A binder for this site on a DUF4286 domain-containing protein from Bacteroidota must cover hydrophobic side chains on a β-sheet, pair with available backbone groups, and accommodate the charges around them. Burying nonpolar surface is favorable, but each polar group stripped of water needs a new partner. The binder examined here is a nanobody, numbered sequentially along its chain. All structures and binding effects are inferred by computation, not observed.

The target sequence is: MAKIVYNVTILIENDVREEWLNWMNEHHVPDVMATGCFTESKVMKVLVDDPQAIATTYACHYVANSMGDYQSYVDNHAEKLRKEAVDRYGNKMNAFRTLLEVVE

The starting nanobody is: QVQLVESGGGVVQPGRSLRLSCAASGFSIALNYIGWYRQAPGKQRELVASIFSALNIINYADSVKGRFTISRDNSKNTMYLQMNSLKPEDTAVYYCAKYDIDIDDPKEYWGQGTQVTVSS

A model of the two together, with the target as the first chain:
């Protein structure tokens, strides 16, 4: 079974960015990992040249061992975990998801 | 609730300018994939200009490059389209749009449109 990378791209307004990153590292990413659906995670800053920016873009990768493990996350956990972020940050955050298959 | 409301359309002579506005509510213009589209009578809706905020990528249709400028005023949550050197072929209904490109829940949101007519 091919491994799946669940990629979440997040734009976060700069005035809440440091607090959001702390919340990601201390609470949200651990909560996602605790579902048992993913075996690895990595939060990365997306390098964008925009001196006028009011927001910063991040990519958060979660690795699932299979499409089935990813689907279990979507079916059983994703709604609650996404809602926690939306409730906390409102319109100061936006996120979208893409799905990657690992190739050799 | 996501809403997009266009304004600023009208009738103008060739060579003149107009500025379209798109007032947004329910989301932040600065954090989203947004753009302007237009539809002339009997034609398909076509992209005019877009901003992919995640990567700061701005695109223009070839037919409007150098004449049209997309911009934002984040304090007013409003997107603009400055249309200079207007031609009769720019006559169309102009729409602003927001795209959620999320793999799990892709969505399109459209305004009602504003008419631009370029004629002598």
């Amino acid at each position: 079974m091919a491994k799946i990378v669940y990629n979440v791209t997040i734009l976060i307004e700069n005035d809440v960015r440091e607090e959001w990153l702390n919340w990601m590292n201390e609470h949200h990413v651990p909560d996602v990992m605790a579902t048992g659906c993913f075996t690895e995670s990595k939060v990365m800053k997306v390098l964008v040249d925009d001196p006028q920016a009011i927001a910063t873009t991040y990519a958060c990768h979660y690795v699932a061992n299979s499409m089935g493990d990813y689907q279990s996350y979507v079916d059983n956990h994703a709604e609650k975990l996404r809602k926690e972020a939306v409730d906390r940050y409102g319109n100061k955050m936006n996120a979208f998801r893409t799905l990657l298959e690992v190739v050799e | 609730q996501v809403q997009l409301v266009e304004s600023g359309g009208g009738v103008v002579q060739p060579g003149r300018s107009l500025r379209l506005s798109c007032a947004a509510s329910g989301f932040s213009i600065a954090l989203n994939y947004i753009g302007w589209y237009r539809q002339a009578p009997g034609k398909q809706r076509e992209l005019v200009a877009s901003i992919f905020s995640a990567l700061n990528i701005i695109n223009y249709a070839d037919s409007v490059k150098g004449r049209f400028t997309i911009s934002r005023d984040n304090s007013k949550n409003t997107m603009y389209l400055q249309m200079n050197s207007l031609k009769p072929e720019d006559t169309a209904v102009y729409y602003c749009a927001k795209y959620d490109i999320d793999i799990d829940d892709p969505k399109e949101y459209w305004g009602q449109g504003t008419q631009v007519t370029v004629s002598s």

In the starting model, CDR1 lies against target L11 and N94, CDR2 reaches from target F96 to an acidic loop, and CDR3 runs along target R97. Each variant is compared with the parent sequence, the best design up to that point, and substitutions always refer to the binder.

The first variant is L31Y+L55A+I103E+D104F. Binder L31 nestles among target L11, E13 and K92 to N94, while L55 grazes target V46 and V48. Binder I103 rests on target R97 and T98, and D104 bonds to target Y70 and R82. Checked in silico, the combination looks like a major downgrade. No reliable complex emerges, possibly because a charge replaces hydrophobic packing at position 103 while tyrosine crowds the site at 31.

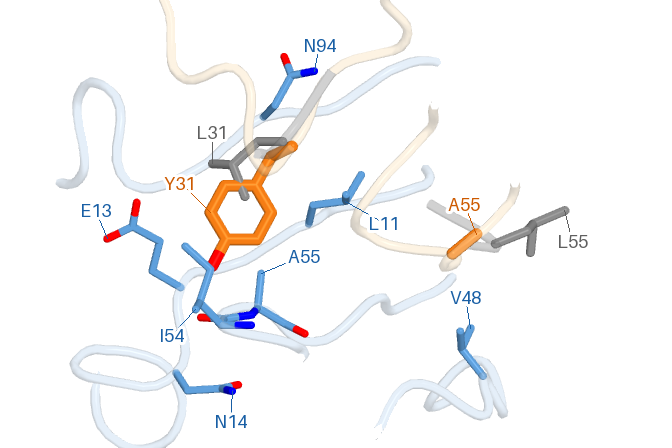
L31Y and L55A, overlaid on the parent near target L11, E13 and V48, with old side chains gray, new ones orange and target residues blue. Here and below, any dashes link polar atoms that lie close in one sampled model; the text follows the consensus of the predictions, so the two can differ.

L31R+N56F replaces the same leucine and binder N56, which touches target D50 and hydrogen-bonds to the backbone of target D49. When these substitutions enter the binder, predicted affinity falls steeply. The nanobody cannot be placed with confidence. Arginine may suit the surface of target L11 poorly, and a phenyl ring cannot reproduce the amide's hydrogen bond.

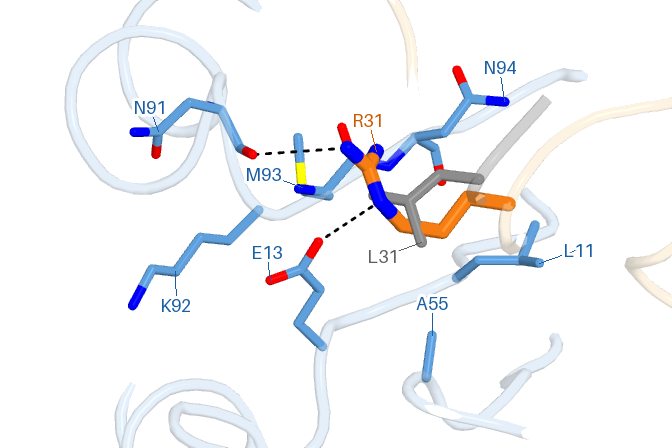
L31R beside target L11, E13 and K92.

L55I+N56D+I101N+D102L alters the two CDR2 residues by the acidic loop, along with binder I101 and D102, which both cover target F96. Binder D102 also holds target R97 through a salt bridge and a hydrogen bond to its backbone. This sequence is predicted to bind far more loosely, with no settled orientation. Leucine can supply neither polar bond, and the new aspartate may be repelled by target D49 and D50.

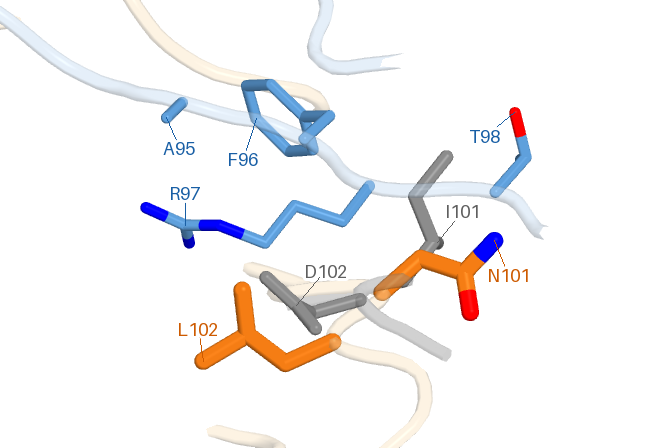
D102L and I101N near target F96 and R97.

F52N+A54W+D102I+D104L replaces both salt-bridging aspartates and two binder residues that touch target F96, F52 and A54. The alanine also meets target L11, and its backbone bonds to target T57. As a result of these substitutions, computed affinity decreases sharply. No dependable structure is available, but the lost ion pairs and a tryptophan in space occupied by a methyl group are both plausible causes.

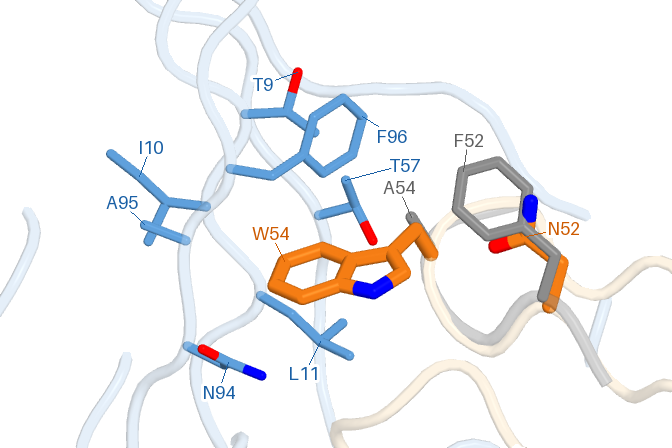
A54W and F52N near target L11, T57 and F96.

Y33N+S53P+I57T+K107T involves binder S53, which brushes target L11 and T57, and three residues without persistent target contact. Assessed in silico, the variant looks like an upgrade, and it becomes the parent sequence. Binder P53 now sits against target L11, while the other three stay clear of the interface. Proline may add nonpolar contact and stiffen CDR2, although its contribution is not isolated.

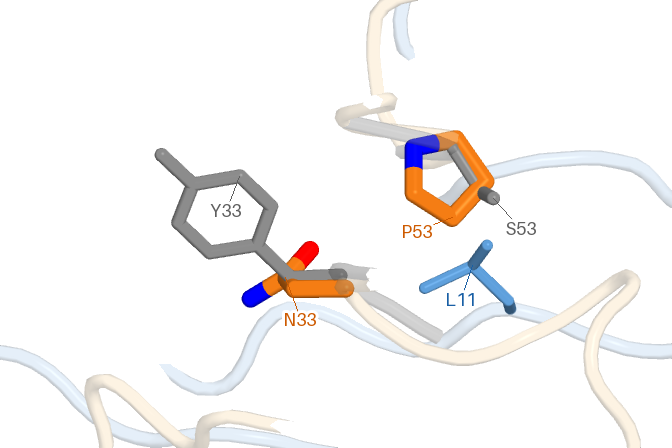
S53P and Y33N, shown with target L11.

In N56G+I103L, the outgoing asparagine leans on target D50, and the isoleucine spans target R97, T98 and L99, pairing backbone to backbone with R97. With this pair in the binder, expected affinity falls. Binder L103 keeps the backbone bond but loses target L99, and G56 only skims target V48. Binder P53 and D104 also give up their contacts with target L11 and Y70, respectively, suggesting a general loosening.

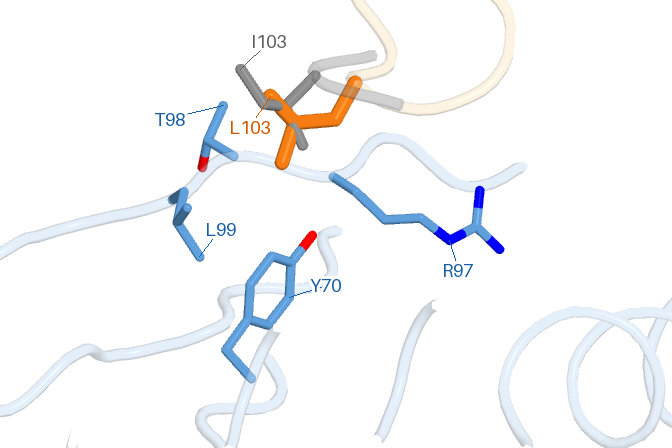
I103L alongside target R97, T98 and L99.

F27Y+N56Q+D102L+I103L revisits those two positions and adds binder F27, which lightly touches target N91, and D102, the partner of target R97. The resulting sequence is expected to bind much more weakly, and its placement is uncertain. Loss of the carboxylate at 102 is a reasonable suspect, since two earlier variants lacking it fare similarly.

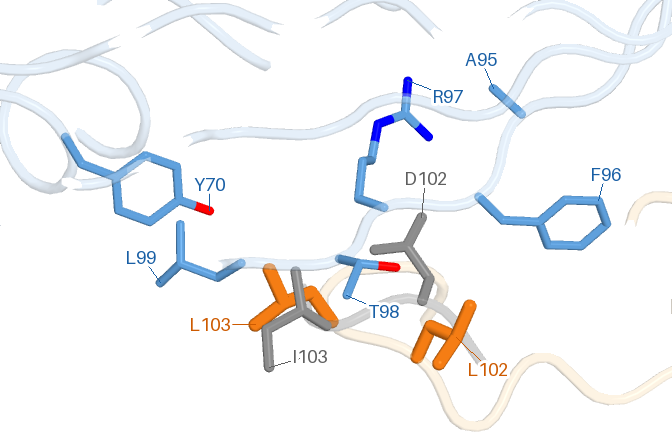
I103L and D102L near target F96, R97 and T98.

L55Y+Y99I+I103L+D104G affects binder L55, at the fringe of target V46 and V48; Y99, which has no regular partner; I103, on the target strand; and D104, bonded to target Y70 and R82. With these changes, modelled affinity increases, and all four pass into the parent sequence. Binder Y55 settles on target V46, L103 preserves the backbone pairing, and G104 scarcely reaches target R97. The bonds from position 104 disappear, as does the packing of binder F52, I101 and D102 against target F96. Better coverage of target V46 or a more relaxed CDR3 may compensate, but the contacts do not clearly explain the gain.

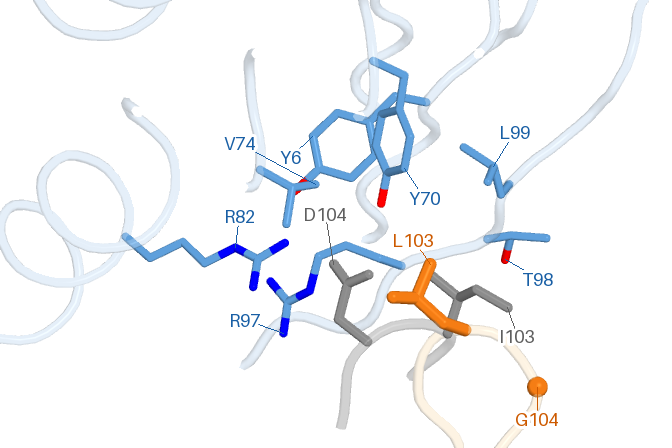
I103L and D104G with target Y70, R82 and R97.

D102W+L103Q replaces both residues that hydrogen-bond to the backbone of target R97. Evaluated computationally, it appears to be a severe downgrade. Binder W102 lies on target F96, but Q103 makes no lasting contact, and both positions lose their hold on target R97. Elsewhere, binder A54 leaves target F96, and framework R72 gains a salt bridge to target D50. The new contacts apparently cannot replace the attachment of CDR3 to the strand.

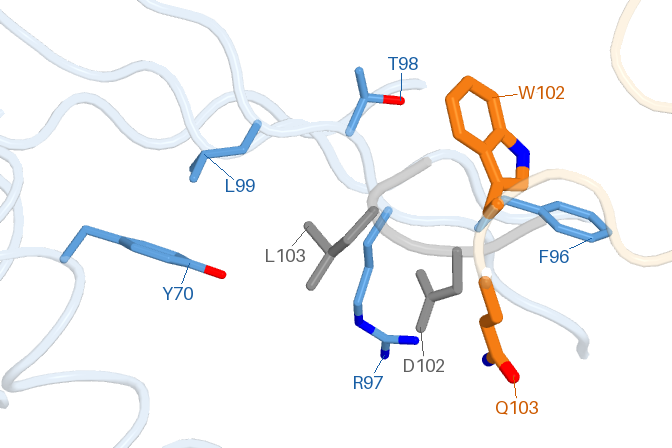
D102W and L103Q near target F96, R97 and T98.

L31S+P53Y+A54L+L103E changes three binder residues gathered around target L11, plus the leucine on target R97 and T98. When they are introduced, predicted affinity drops markedly, and no convincing complex forms. Shrinking one side chain while enlarging two probably spoils the fit around target L11, and glutamate again removes a hydrophobic group from position 103.

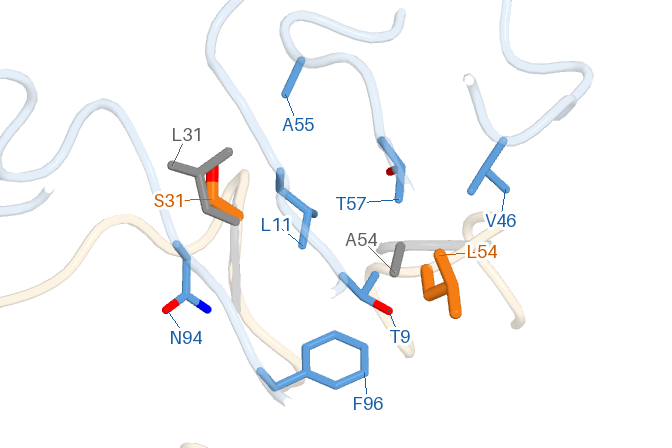
L31S and A54L, overlaid on the parent near target L11, N94 and F96.

In P53N+A54G+N56Y+I101V, the original proline and alanine contact target L11, the alanine also meets target F96, the asparagine touches target D50, and the isoleucine grazes target F96. The sequence carrying these substitutions binds more loosely in the model. Binder Y56 spreads across target V48 to P51, Y55 gains a hydrogen bond to target T9, and R72 pairs with target D50. However, binder N53 and V101 make only glancing contact, and G54 retains just its backbone bond. Nonpolar packing on the sheet may therefore matter more than added contact with the loop.

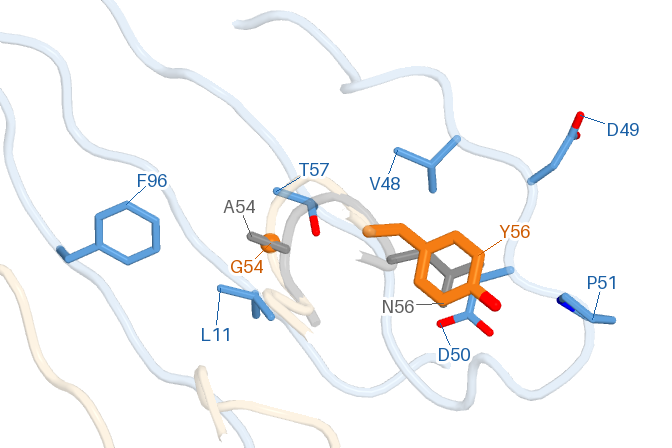
A54G and N56Y with target L11, D50, T57 and F96.

Y55F+N56D+I101V+G104L exchanges the residues resting on target V46 and D50 and two that skim target F96 and R97. As a result, predicted affinity decreases. Packing nevertheless broadens: binder F55 meets target T9, V46 and F96, and L104 reaches target Y6, V74, R82 and R97, though V101 remains marginal. Binder D56 touches target V48 but puts a negative charge near target D50, and framework N74 loses target I54. Repulsion may outweigh the extra buried surface.

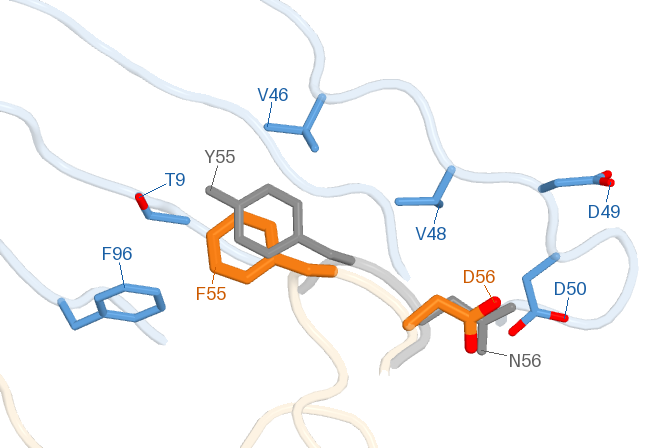
Y55F and N56D near target V46, V48 and D50.

S28K+L31V+N32R+G104D alters binder L31, seated by target L11, and N32, which hydrogen-bonds to target N94. Binder S28 only brushes target E13 and N91, as G104 does target R97. Tested in silico, the set looks like a large downgrade, without a trustworthy binding mode. Valine may be too short to fill the leucine's place, and arginine too long to preserve the asparagine's bond.

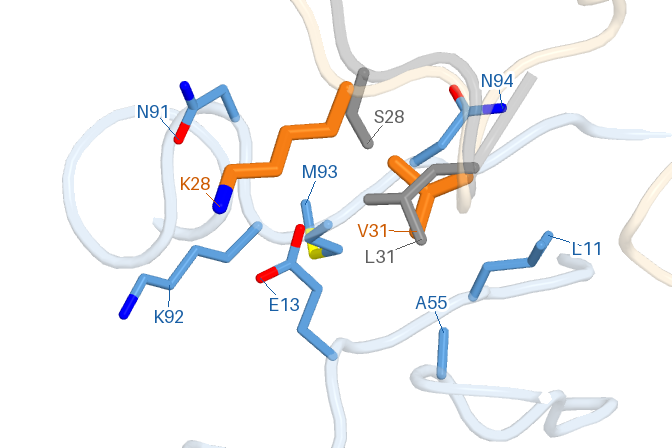
L31V and S28K beside target L11, E13 and N91.

A30Y+L31E+Y55W+N56K replaces binder A30, which abuts target I54, together with L31 and the CDR2 residues on target V46 and D50. Once these are in the binder, computed affinity falls greatly. The geometry is unresolved, but glutamate at 31 would lie near both the nonpolar L11 and the acidic E13 of the target, and the larger aromatics may add crowding.

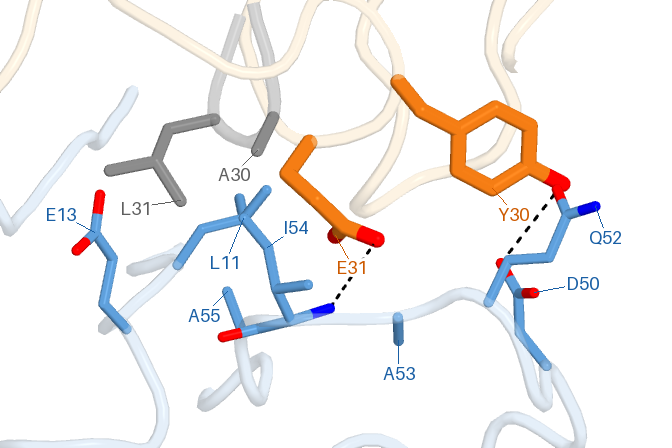
L31E and A30Y near target L11, E13 and I54.

G26Q+L31F+I101W+L103Q changes both interface leucines, as well as binder G26 and I101, which just reach target N91 and F96, respectively. The sequence containing them is predicted to bind far less tightly and finds no well-defined position. Phenylalanine preserves hydrophobicity at 31, so shape may matter there, although L103Q also appears in an earlier large loss and could be responsible.

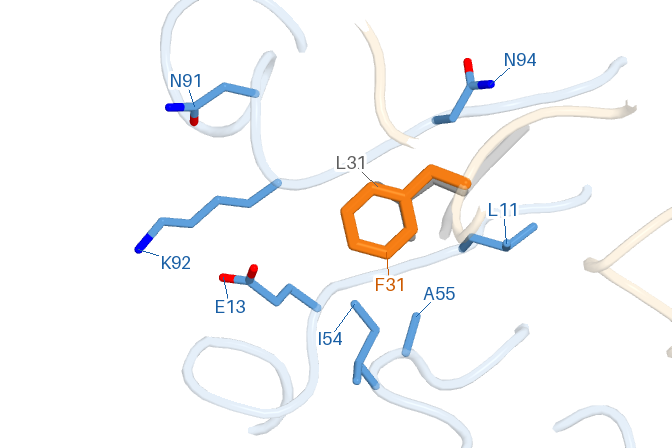
L31F among target L11, E13, K92 and N94.

P106E+E108F concerns two CDR3 residues with no sustained target contact. Following these substitutions, expected affinity increases, and both are retained. Neither new side chain engages the target steadily, so direct contacts do not explain the result. An effect on the conformation of CDR3 is possible.

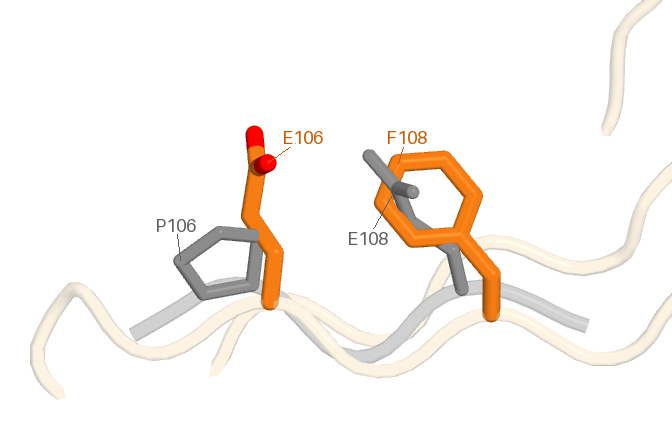
P106E and E108F, with no target residue close enough to be drawn.

The best design overall combines Y33N+S53P+I57T+K107T, L55Y+Y99I+I103L+D104G and P106E+E108F. Its interface is modelled with confidence, and it is predicted to be a far better binder than the starting nanobody.

Its sequence is: QVQLVESGGGVVQPGRSLRLSCAASGFSIALNNIGWYRQAPGKQRELVASIFPAYNTINYADSVKGRFTISRDNSKNTMYLQMNSLKPEDTAVYYCAKIDIDLGDETFYWGQGTQVTVSS

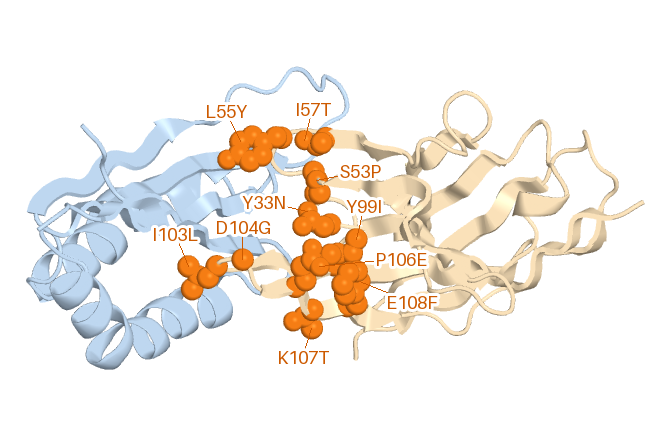
The final complex, with the target pale blue, the binder pale orange and side chains that differ from the start as orange spheres.

The predictions favor a binder that surrounds target L11 with compact nonpolar side chains: leucine at 31, proline at 53 and alanine at 54. Hydrogen bonds from binder L31 and N32 to target N94, and from binder A54 to target T57, secure this cluster. In CDR3, they favor aspartate at 102 to pair with target R97, and leucine or isoleucine at 103 to lie along the same strand. At the rim, binder Y55 covers target V46, neutral N56 meets target D50, and A30 and N74 flank target I54. The salt bridge from binder position 104 appears dispensable, and residues outside the interface can also improve predicted binding.

The same predictions discourage replacing binder L31 or D102, enlarging or removing the methyl group at 54, placing a polar side chain at 103, or bringing negative charge toward the acidic loop at 56, where every variant lacking asparagine fares worse. Additional contact alone does not ensure a predicted gain. Because every variant carries several substitutions, these preferences are inferences from recurring patterns rather than isolated effects.